Designing an antibody against a DUF2829 domain-containing protein

The target, a DUF2829 domain-containing protein from Negativicutes: MELKEGLLGFDTAIQLLKDDCKVTREKWVEQGKFIVYQKGYPKGIPCNKNTAEAWGLNEGDLFICNPYLQVRNEDGSHSMYSPSSDDVLAEDWCLYLTDDELAFNGLI

The starting antibody Fv, with its heavy (H:) and light (L:) chains each numbered sequentially: VH: QVQLQESGGGLVNLGGSMTLSCVASGFDFDDYYMSWVRQTPEKTLELVAAISKSGYLTYYPDTLKGRVTISRDNAKKTLYLQMSSLNFEDTALYYCARESHDLDAEDYWGQGTTVTVSS VL: DIELTQSPPSLPVSLGDQVSISCRSSQSVLRSDGNDNLHWYLQKPGQSPKLVIYKVSNRYSGVPDRFSGSGSGTDFTLKISRVAAEDLGLYFCSQQFFLPRTFGSGTKLEIK

This is the structural model for those sequences.
């Protein structure tokens, strides 16, 4: 993919997320922190035991999941991402490249 | 019932320009990366261009940069390829292909449209 | 660009033979998740390429179990255990990991 030079605004970061890209901020790169787009399950997905218990469903019942953003935290955990105003106004958004993608683009 | 139908090929003069189109049906076009791949008379396959779902990301091989443009119109479910400064090496059968995210592979190719560059 | 070298370039066979087609990449296509992103296509005469094997060893939908793939890193093999008439044509390997996506030099499977 042809990479945009420079750093990006949040509006472009959202479009890249919808293109199945991982996005990060320049200041997050050393932390290994990045955002992904979870497109959801508009036709439903079988719920697991935890979901069934929480929602009063039977395990395996279909439930509809809307799209949302996930963040990979510094400790490797994943959580729902809610942008701060600082994030929304930031202009240091960029693609988060895997080690394989970094090697391909000559960055490592 | 996936269908990709390329069109717009034909005979073109050396140094000329042309635009290829690919109309998609039978799948959610907006949910796929798309590409153009050409097959030379020697049967060699080469990526010509690729484009993301939204069209924000595009890719061109270095040898084609500057004279090839890929674009898409998701409302019309149509993929485009604009080529200029055509030379004899551009003579090929041009395929439209969709890219499966889950497979990381082109899992459906159209029938192709032939471009022939002549003097 | 990643070069994919196939051998042999032409493979004359009899129906019912077991055959192997080799693909060698100029560098590893192993993803960080441990999967090699190496695929196989068949182009039957007069047709467009069709996906046969994806990610080294996974058969695409509708592909008979006489097709199998193996390999890792830089060396990959497509095997056909009992060649049928519908298996004849031009085989390409392809890598979809490094940009640009590249295709192998091709192996023509044809009747002796």
């Amino acid at each position: 993919m042809e990479l945009k030079e420079g750093l990006l605004g949040f509006d472009t970061a959202i479009q890249l997320l919808k293109d199945d890209c991982k996005v990060t901020r320049e200041k997050w790169v050393e932390q290994g922190k990045f955002i992904v787009y979870q497109k959801g399950y508009p036709k439903g997905i079988p719920c697991n035991k935890n979901t069934a218990e929480a929602w009063g469903l039977n395990e395996g019942d279909l439930f509809i999941c809307n799209p949302y953003l996930q963040v990979r935290n510094e400790d490797g955990s994943h959580s729902m991402y809610s942008p701060s105003s600082d994030d929304v106004l930031a202009e240091d958004w960029c693609l988060y490249l895997t080690d394989d993608e970094l090697a391909f683009n000559g960055l490592i | 019932q996936v269908q990709l139908q390329e069109s717009g090929g034909g005979l073109v003069n050396l140094g000329g320009s042309m635009t290829l189109s690919c109309v998609a049906s039978g799948f959610d076009f907006d949910d796929y990366y798309m590409s153009w791949v050409r097959q030379t008379p020697e049967k060699t396959l080469e990526l010509v261009a690729a484009i993301s779902k939204s069209g924000y990301l595009t890719y061109y091989p270095d040898t084609l940069k500057g004279r090839v443009t890929i674009s898409r119109d998701n409302a019309k479910k149509t993929l485009y390829l604009q080529m200029s400064s055509l030379n004899f090496e551009d003579t090929a059968l041009y395929y439209c292909a969709r890219e499966s995210h889950d497979l990381d592979a082109e899992d459906y190719w159209g029938q192709g449209t032939t471009v022939t560059v002549s003097s | 660009d990643i070069e994919l070298t196939q051998s042999p370039p032409s493979l004359p066979v009899s129906l019912g033979d077991q055959v192997s087609i080799s693909c060698r990449s100029s560098q590893s296509v192993l993803r960080s998740d441990g999967n090699d992103n190496l695929h196989w296509y068949l182009q039957k005469p007069g047709q467009s390429p069709k996906l046969v094997i994806y990610k080294v060893s996974n058969r695409y939908s509708g592909v008979p179990d006489r097709f199998s793939g193996s390999g890792s890193g830089t060396d990959f093999t497509l095997k056909i255990s009992r060649v049928a008439a519908e298996d004849l044509g031009l085989y390409f390997c392809s890598q979809q990991f490094f940009l640009p996506r590249t295709f192998g030099s091709g192996t023509k499977l044809e009747i002796k």

All structures and outcomes here come from computer predictions of the interface, not from measurements.

What happens on swapping H:serine 52 to arginine, H:serine 54 to tyrosine and H:tyrosine 56 to lysine? Both serines hydrogen-bond to the target's Asp19, while H:Tyr56 grazes Lys4, Gln15 and Asp19. The modelled interface deteriorates sharply, and the antibody has no reliable placement. Disturbing the bonds to Asp19 may be responsible, though no swap can be singled out.

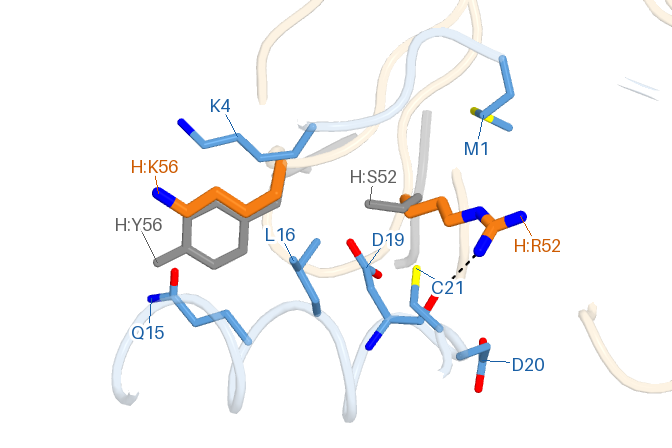
H:tyrosine 56 to lysine and H:serine 52 to arginine near Gln15, Leu16 and Asp19, with old side chains gray, new ones orange and target residues blue. In every panel, a dashed line is a polar contact in that particular model; the text follows the consensus of the predictions, so the two can differ.

How about H:tyrosine 33 to tryptophan, H:tyrosine 56 to valine and L:leucine 99 to proline? H:Tyr33 rests against Met1 and Asp19 and bonds to the Asp19 backbone, H:Tyr56 makes only glancing contact, and L:Leu99 meets Met1 and Phe104. Predicted binding is about level with the incumbent, the best design so far, which is still the starting antibody. H:Trp33 lacks the hydrogen bond and L:Pro99 misses Met1, but H:Val56 settles against Gln15 and Leu16, so gains and losses may cancel.

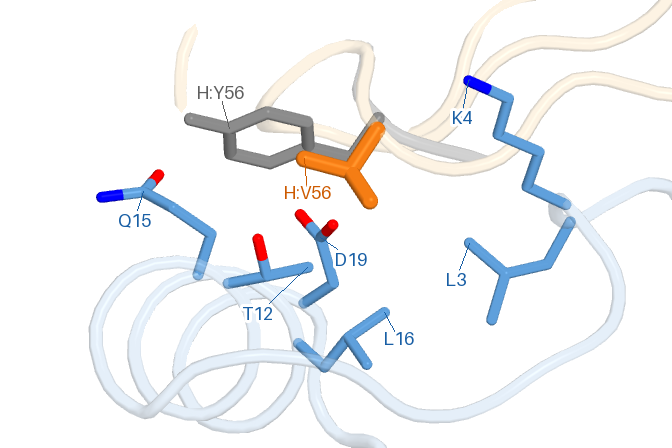
H:tyrosine 56 to valine, with the target's Thr12, Gln15, Leu16 and Asp19.

What does H:serine 52 to isoleucine do alone? The serine touches Asp19 and hydrogen-bonds to it. This mutant comes out far behind in the prediction, with no dependable pose. Isoleucine has no hydroxyl to offer the carboxylate, and in this setting nothing seems to compensate.

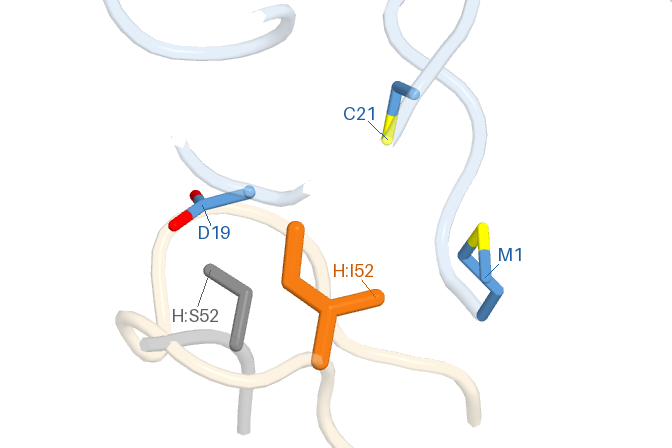
H:serine 52 to isoleucine, with the target's Met1, Asp19 and Cys21.

What comes of L:phenylalanine 97 to leucine? The ring lies against the target's Asp100. The modelled interface holds steady, and the incumbent stays. Leucine merely brushes Phe104, suggesting that the ring's contact contributes little.

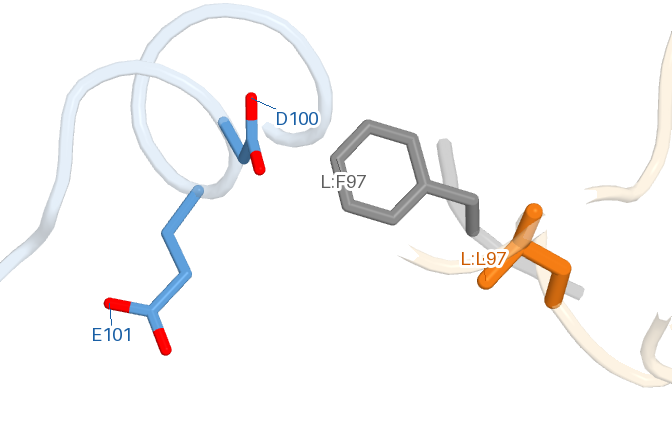
L:phenylalanine 97 to leucine, beside the target's Asp100 and Glu101.

And H:serine 54 to tyrosine by itself? This serine bonds to Asp19 through both its backbone and its side chain. The swap is predicted to diminish binding greatly, leaving no credible pose. Tyrosine's hydroxyl sits at the far end of a bulky ring, probably too distant to replace serine's.

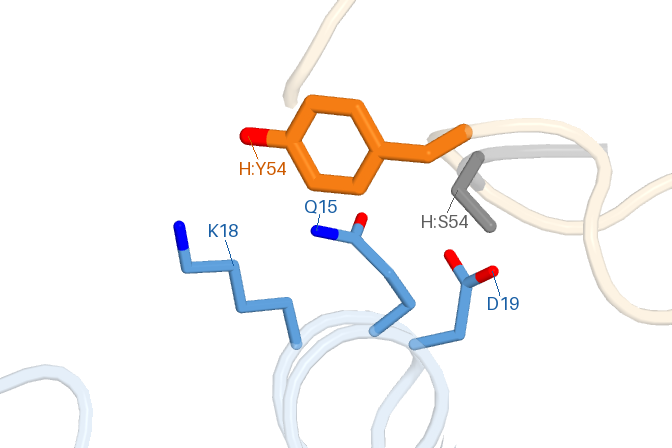
H:serine 54 to tyrosine, near the target's Gln15, Lys18 and Asp19.

What results from combining H:tyrosine 32 to histidine, H:tyrosine 56 to isoleucine and L:phenylalanine 97 to leucine? H:Tyr32 has no lasting target contact, H:Tyr56 skims the surface and L:Phe97 leans on Asp100. The prediction is essentially a tie, so none is kept. H:Ile56 meets Gln15, while H:His32 and L:Leu97 find no steady partner. Any gain may be offset as H:Tyr33 loses its packing against Asp19 and H:Lys53 nears the target's similarly charged Lys39.

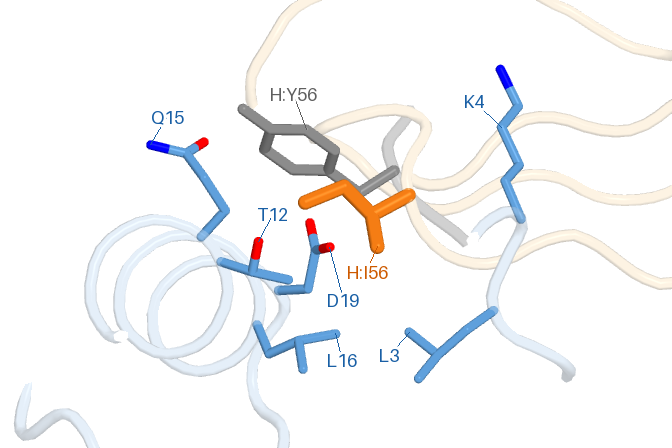
H:tyrosine 56 to isoleucine, with the target's Thr12, Gln15, Leu16 and Asp19.

How does H:serine 54 to lysine fare? It exchanges a hydrogen-bond partner of Asp19 for a positive charge. The modelled interface deteriorates badly, and the pose becomes uncertain. Lysine can pair with aspartate, but is probably too long for this close approach.

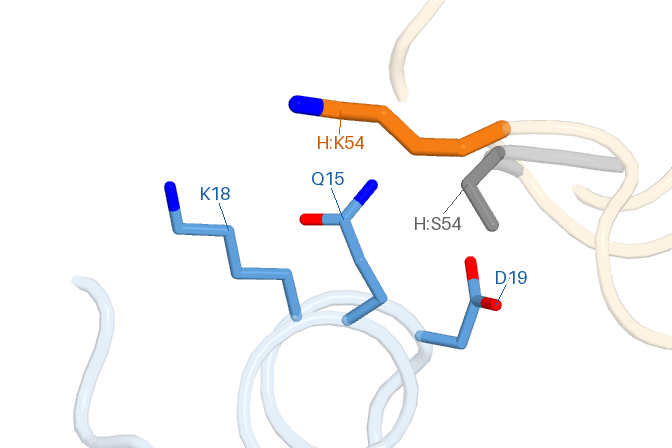
H:serine 54 to lysine, laid onto the earlier design's pose near Gln15, Lys18 and Asp19.

What about H:tyrosine 56 to leucine? The ring makes only light contact with Lys4, Gln15 and Asp19. This swap is predicted to boost binding, and the mutant becomes the incumbent. H:Leu56 nestles against Gln15 and Leu16 and forms a backbone-to-backbone hydrogen bond with Lys4. H:Leu57 also reaches Leu3, H:Lys53 packs against Asp19, and L:Phe98 meets Ala103. Leucine apparently fits the helix surface better than the ring, letting the loop settle in.

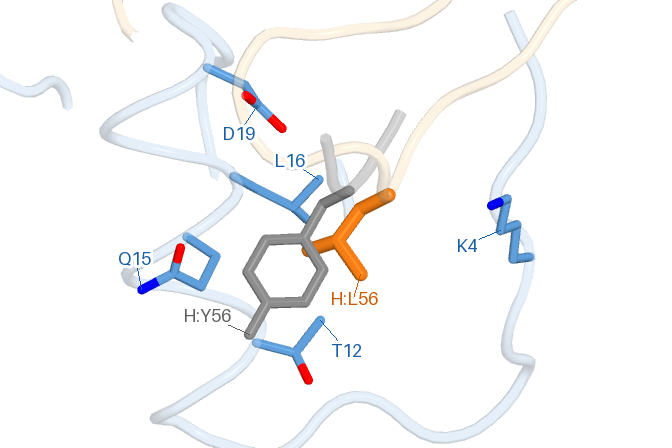
H:tyrosine 56 to leucine, with the target's Lys4, Gln15, Leu16 and Asp19.

What follows from H:aspartate 31 to threonine, H:serine 52 to arginine and L:phenylalanine 98 to tryptophan? In the incumbent, H:Asp31 forms a salt bridge with Lys39, H:Ser52 bonds to Asp19 and L:Phe98 touches Ala103. The mutant comes out behind in the prediction. H:Arg52 bonds to the Asp19 backbone, but H:Thr31 loses the salt bridge, L:Trp98 scarcely reaches Ala103, and H:Tyr33 trades Met1 for a bond to Asp20. The losses presumably outweigh the gains, though the swaps cannot be judged separately.

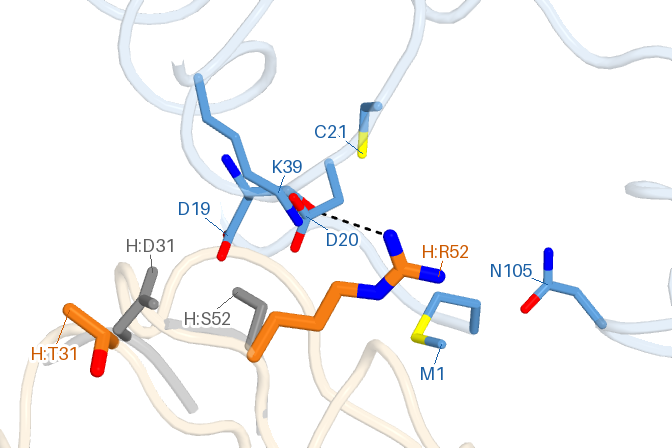
H:serine 52 to arginine and H:aspartate 31 to threonine, with the target's Asp19, Asp20 and Lys39.

How does H:serine 52 to isoleucine behave with H:Leu56 in place? The serine still hydrogen-bonds to Asp19. Predicted binding falls steeply, and no trustworthy pose emerges. H:Leu56 alone does not seem enough to accommodate the swap.

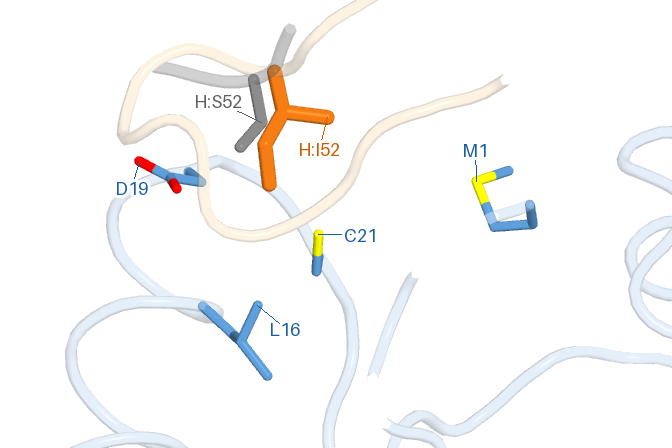
H:serine 52 to isoleucine, near the target's Met1, Leu16, Asp19 and Cys21.

What is the effect of H:tyrosine 33 to arginine? The tyrosine touches Met1 and bonds to the Asp19 backbone. The modelled interface deteriorates. Arginine finds no stable contact, and the losses spread: H:Leu56 lets go of Lys4, H:Leu57 of Met1, and H:Lys65 of its salt bridge with Glu2. An aromatic ring here may help seat the neighbouring loop.

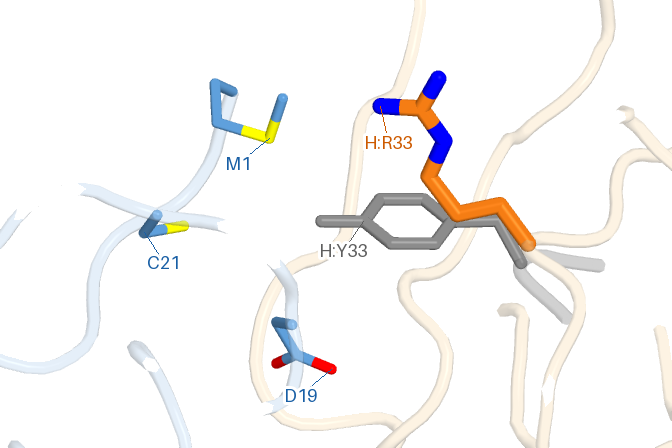
H:tyrosine 33 to arginine, with the target's Met1, Asp19 and Cys21.

Where does H:serine 54 to glycine lead? Both the hydroxyl and the backbone of this serine engage Asp19. The mutant trails far behind in the prediction, without a convincing pose. Since glycine adds no bulk, crowding cannot explain every result here, and the precisely placed hydroxyl probably matters.

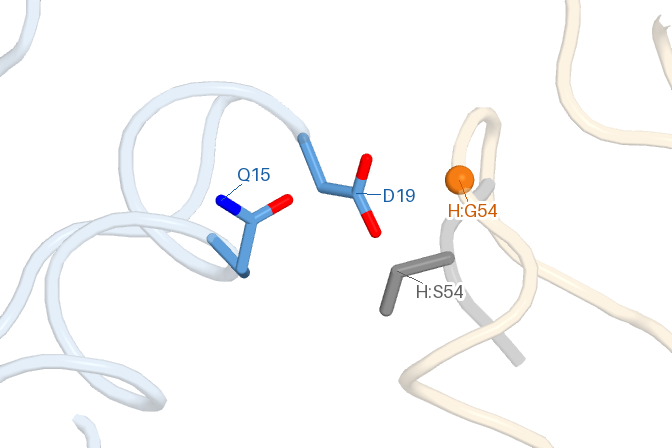
H:serine 54 to glycine, beside the target's Gln15 and Asp19.

What about H:leucine 57 to isoleucine? The leucine sits among the target's hydrophobic Met1, Leu3 and Leu16. The swap is predicted to diminish binding. Isoleucine keeps Met1 and Leu16 but misses Leu3, while H:Tyr33 loses Met1 and H:Leu56 its bond to Lys4. Branching nearer the backbone probably suits this patch less well.

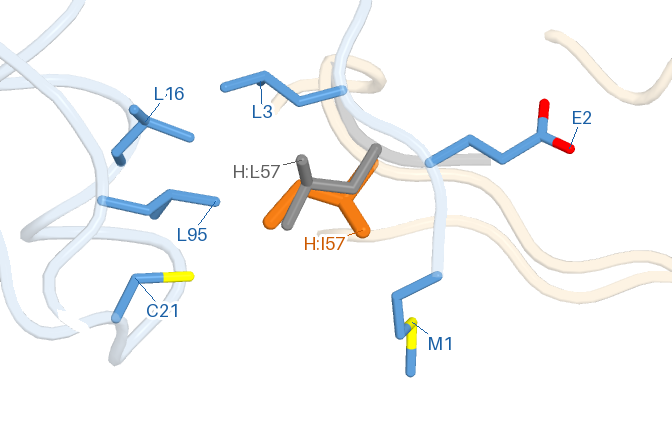
H:leucine 57 to isoleucine, among the target's Met1, Leu3 and Leu16.

What happens when H:serine 52 to isoleucine joins L:phenylalanine 97 to leucine and L:proline 100 to lysine? H:Ser52 bonds to Asp19, L:Phe97 now just grazes Phe104, and L:Pro100 has no steady contact. The modelled interface improves, and this mutant takes over as incumbent. The pose shifts: H:Ile52 lies against Asp19, L:Leu97 meets Glu101, and both L:Leu97 and L:Lys100 pack against Phe104 and bond to Asn105 through their backbones. H:Leu56 switches its backbone bond from Lys4 to Met1, and L:Phe98 reaches Cys21.

Removing proline frees a backbone NH and may let the light-chain loop rearrange, though that swap is never tested alone. The new pose apparently accommodates an isoleucine that was costly by itself.

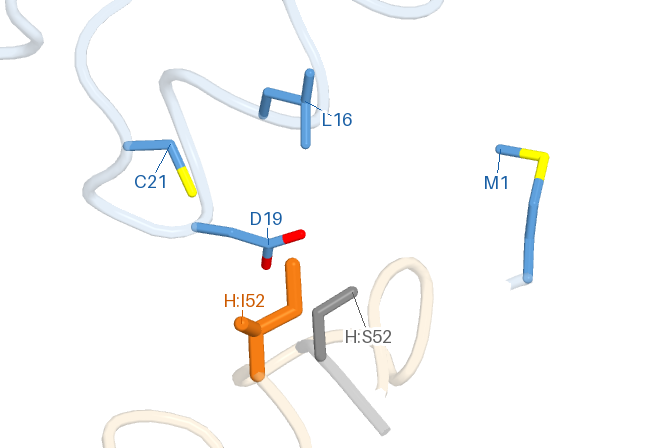
H:serine 52 to isoleucine, with the target's Met1, Leu16, Asp19 and Cys21.

And H:tyrosine 33 to tryptophan with L:arginine 31 to tyrosine and L:leucine 99 to methionine? H:Tyr33 bonds to the Asp19 backbone, L:Arg31 forms a salt bridge with Glu101, and the L:Leu99 backbone bonds to Asn105. The mutant comes out ahead in the prediction and replaces the incumbent. H:Trp33 keeps the hydrogen bond and adds contact with Cys21, L:Tyr31 packs against Glu101 in place of the salt bridge, and L:Met99 retains the Asn105 bond. Broader aromatic packing may explain the gain, but the credit cannot be divided.

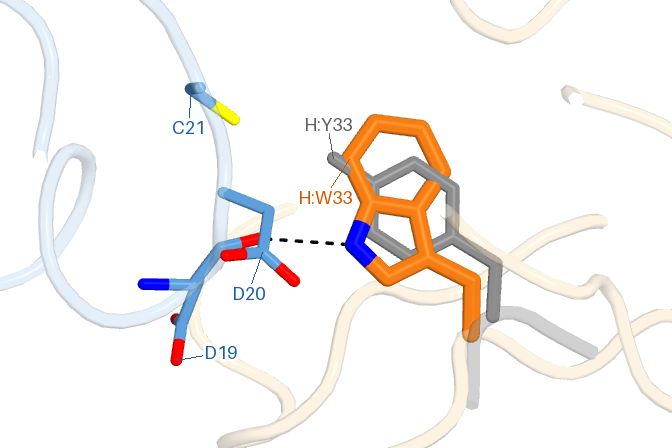
H:tyrosine 33 to tryptophan, beside the target's Asp19, Asp20 and Cys21.

This last mutant is the best overall, with a confidently modelled interface and predicted binding far better than the start's. It carries H:Trp33, H:Ile52, H:Leu56, L:Tyr31, L:Leu97, L:Met99 and L:Lys100.

Its sequence: VH: QVQLQESGGGLVNLGGSMTLSCVASGFDFDDYWMSWVRQTPEKTLELVAAIIKSGLLTYYPDTLKGRVTISRDNAKKTLYLQMSSLNFEDTALYYCARESHDLDAEDYWGQGTTVTVSS VL: DIELTQSPPSLPVSLGDQVSISCRSSQSVLYSDGNDNLHWYLQKPGQSPKLVIYKVSNRYSGVPDRFSGSGSGTDFTLKISRVAAEDLGLYFCSQQLFMKRTFGSGTKLEIK

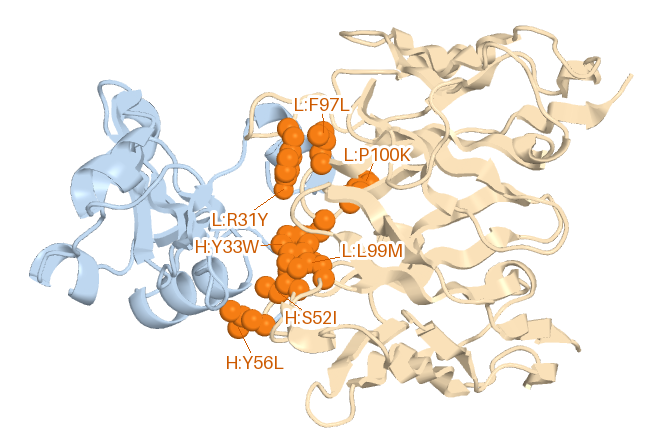
The whole final complex, with the target pale blue, the antibody pale orange and side chains that differ from the start as orange spheres.

What does this target want from a binder? The predictions favor a short hydroxyl side chain, H:Ser54, at Asp19, supported by an aromatic hydrogen-bond donor at H:33. They favor leucines at H:56 and H:57 to cover Gln15, Leu16, Met1 and Leu3. In the best model, H:Lys53 and H:Lys65 pair with the acidic Asp20 and Glu2, and H:Thr58 bonds to the target's N-terminal backbone. Light-chain residues 97 to 100 pack around Phe104 and Cys21 and offer backbone bonds to Asn105, with L:Phe98 also reaching the target's Leu3, Leu95 and Leu97.

The predictions argue against replacing H:Ser54, against arginine at H:33 and against isoleucine at H:57. Position H:52 depends on context: serine suits the original pose, and isoleucine is favored only together with the light-chain swaps that accompany the shifted one.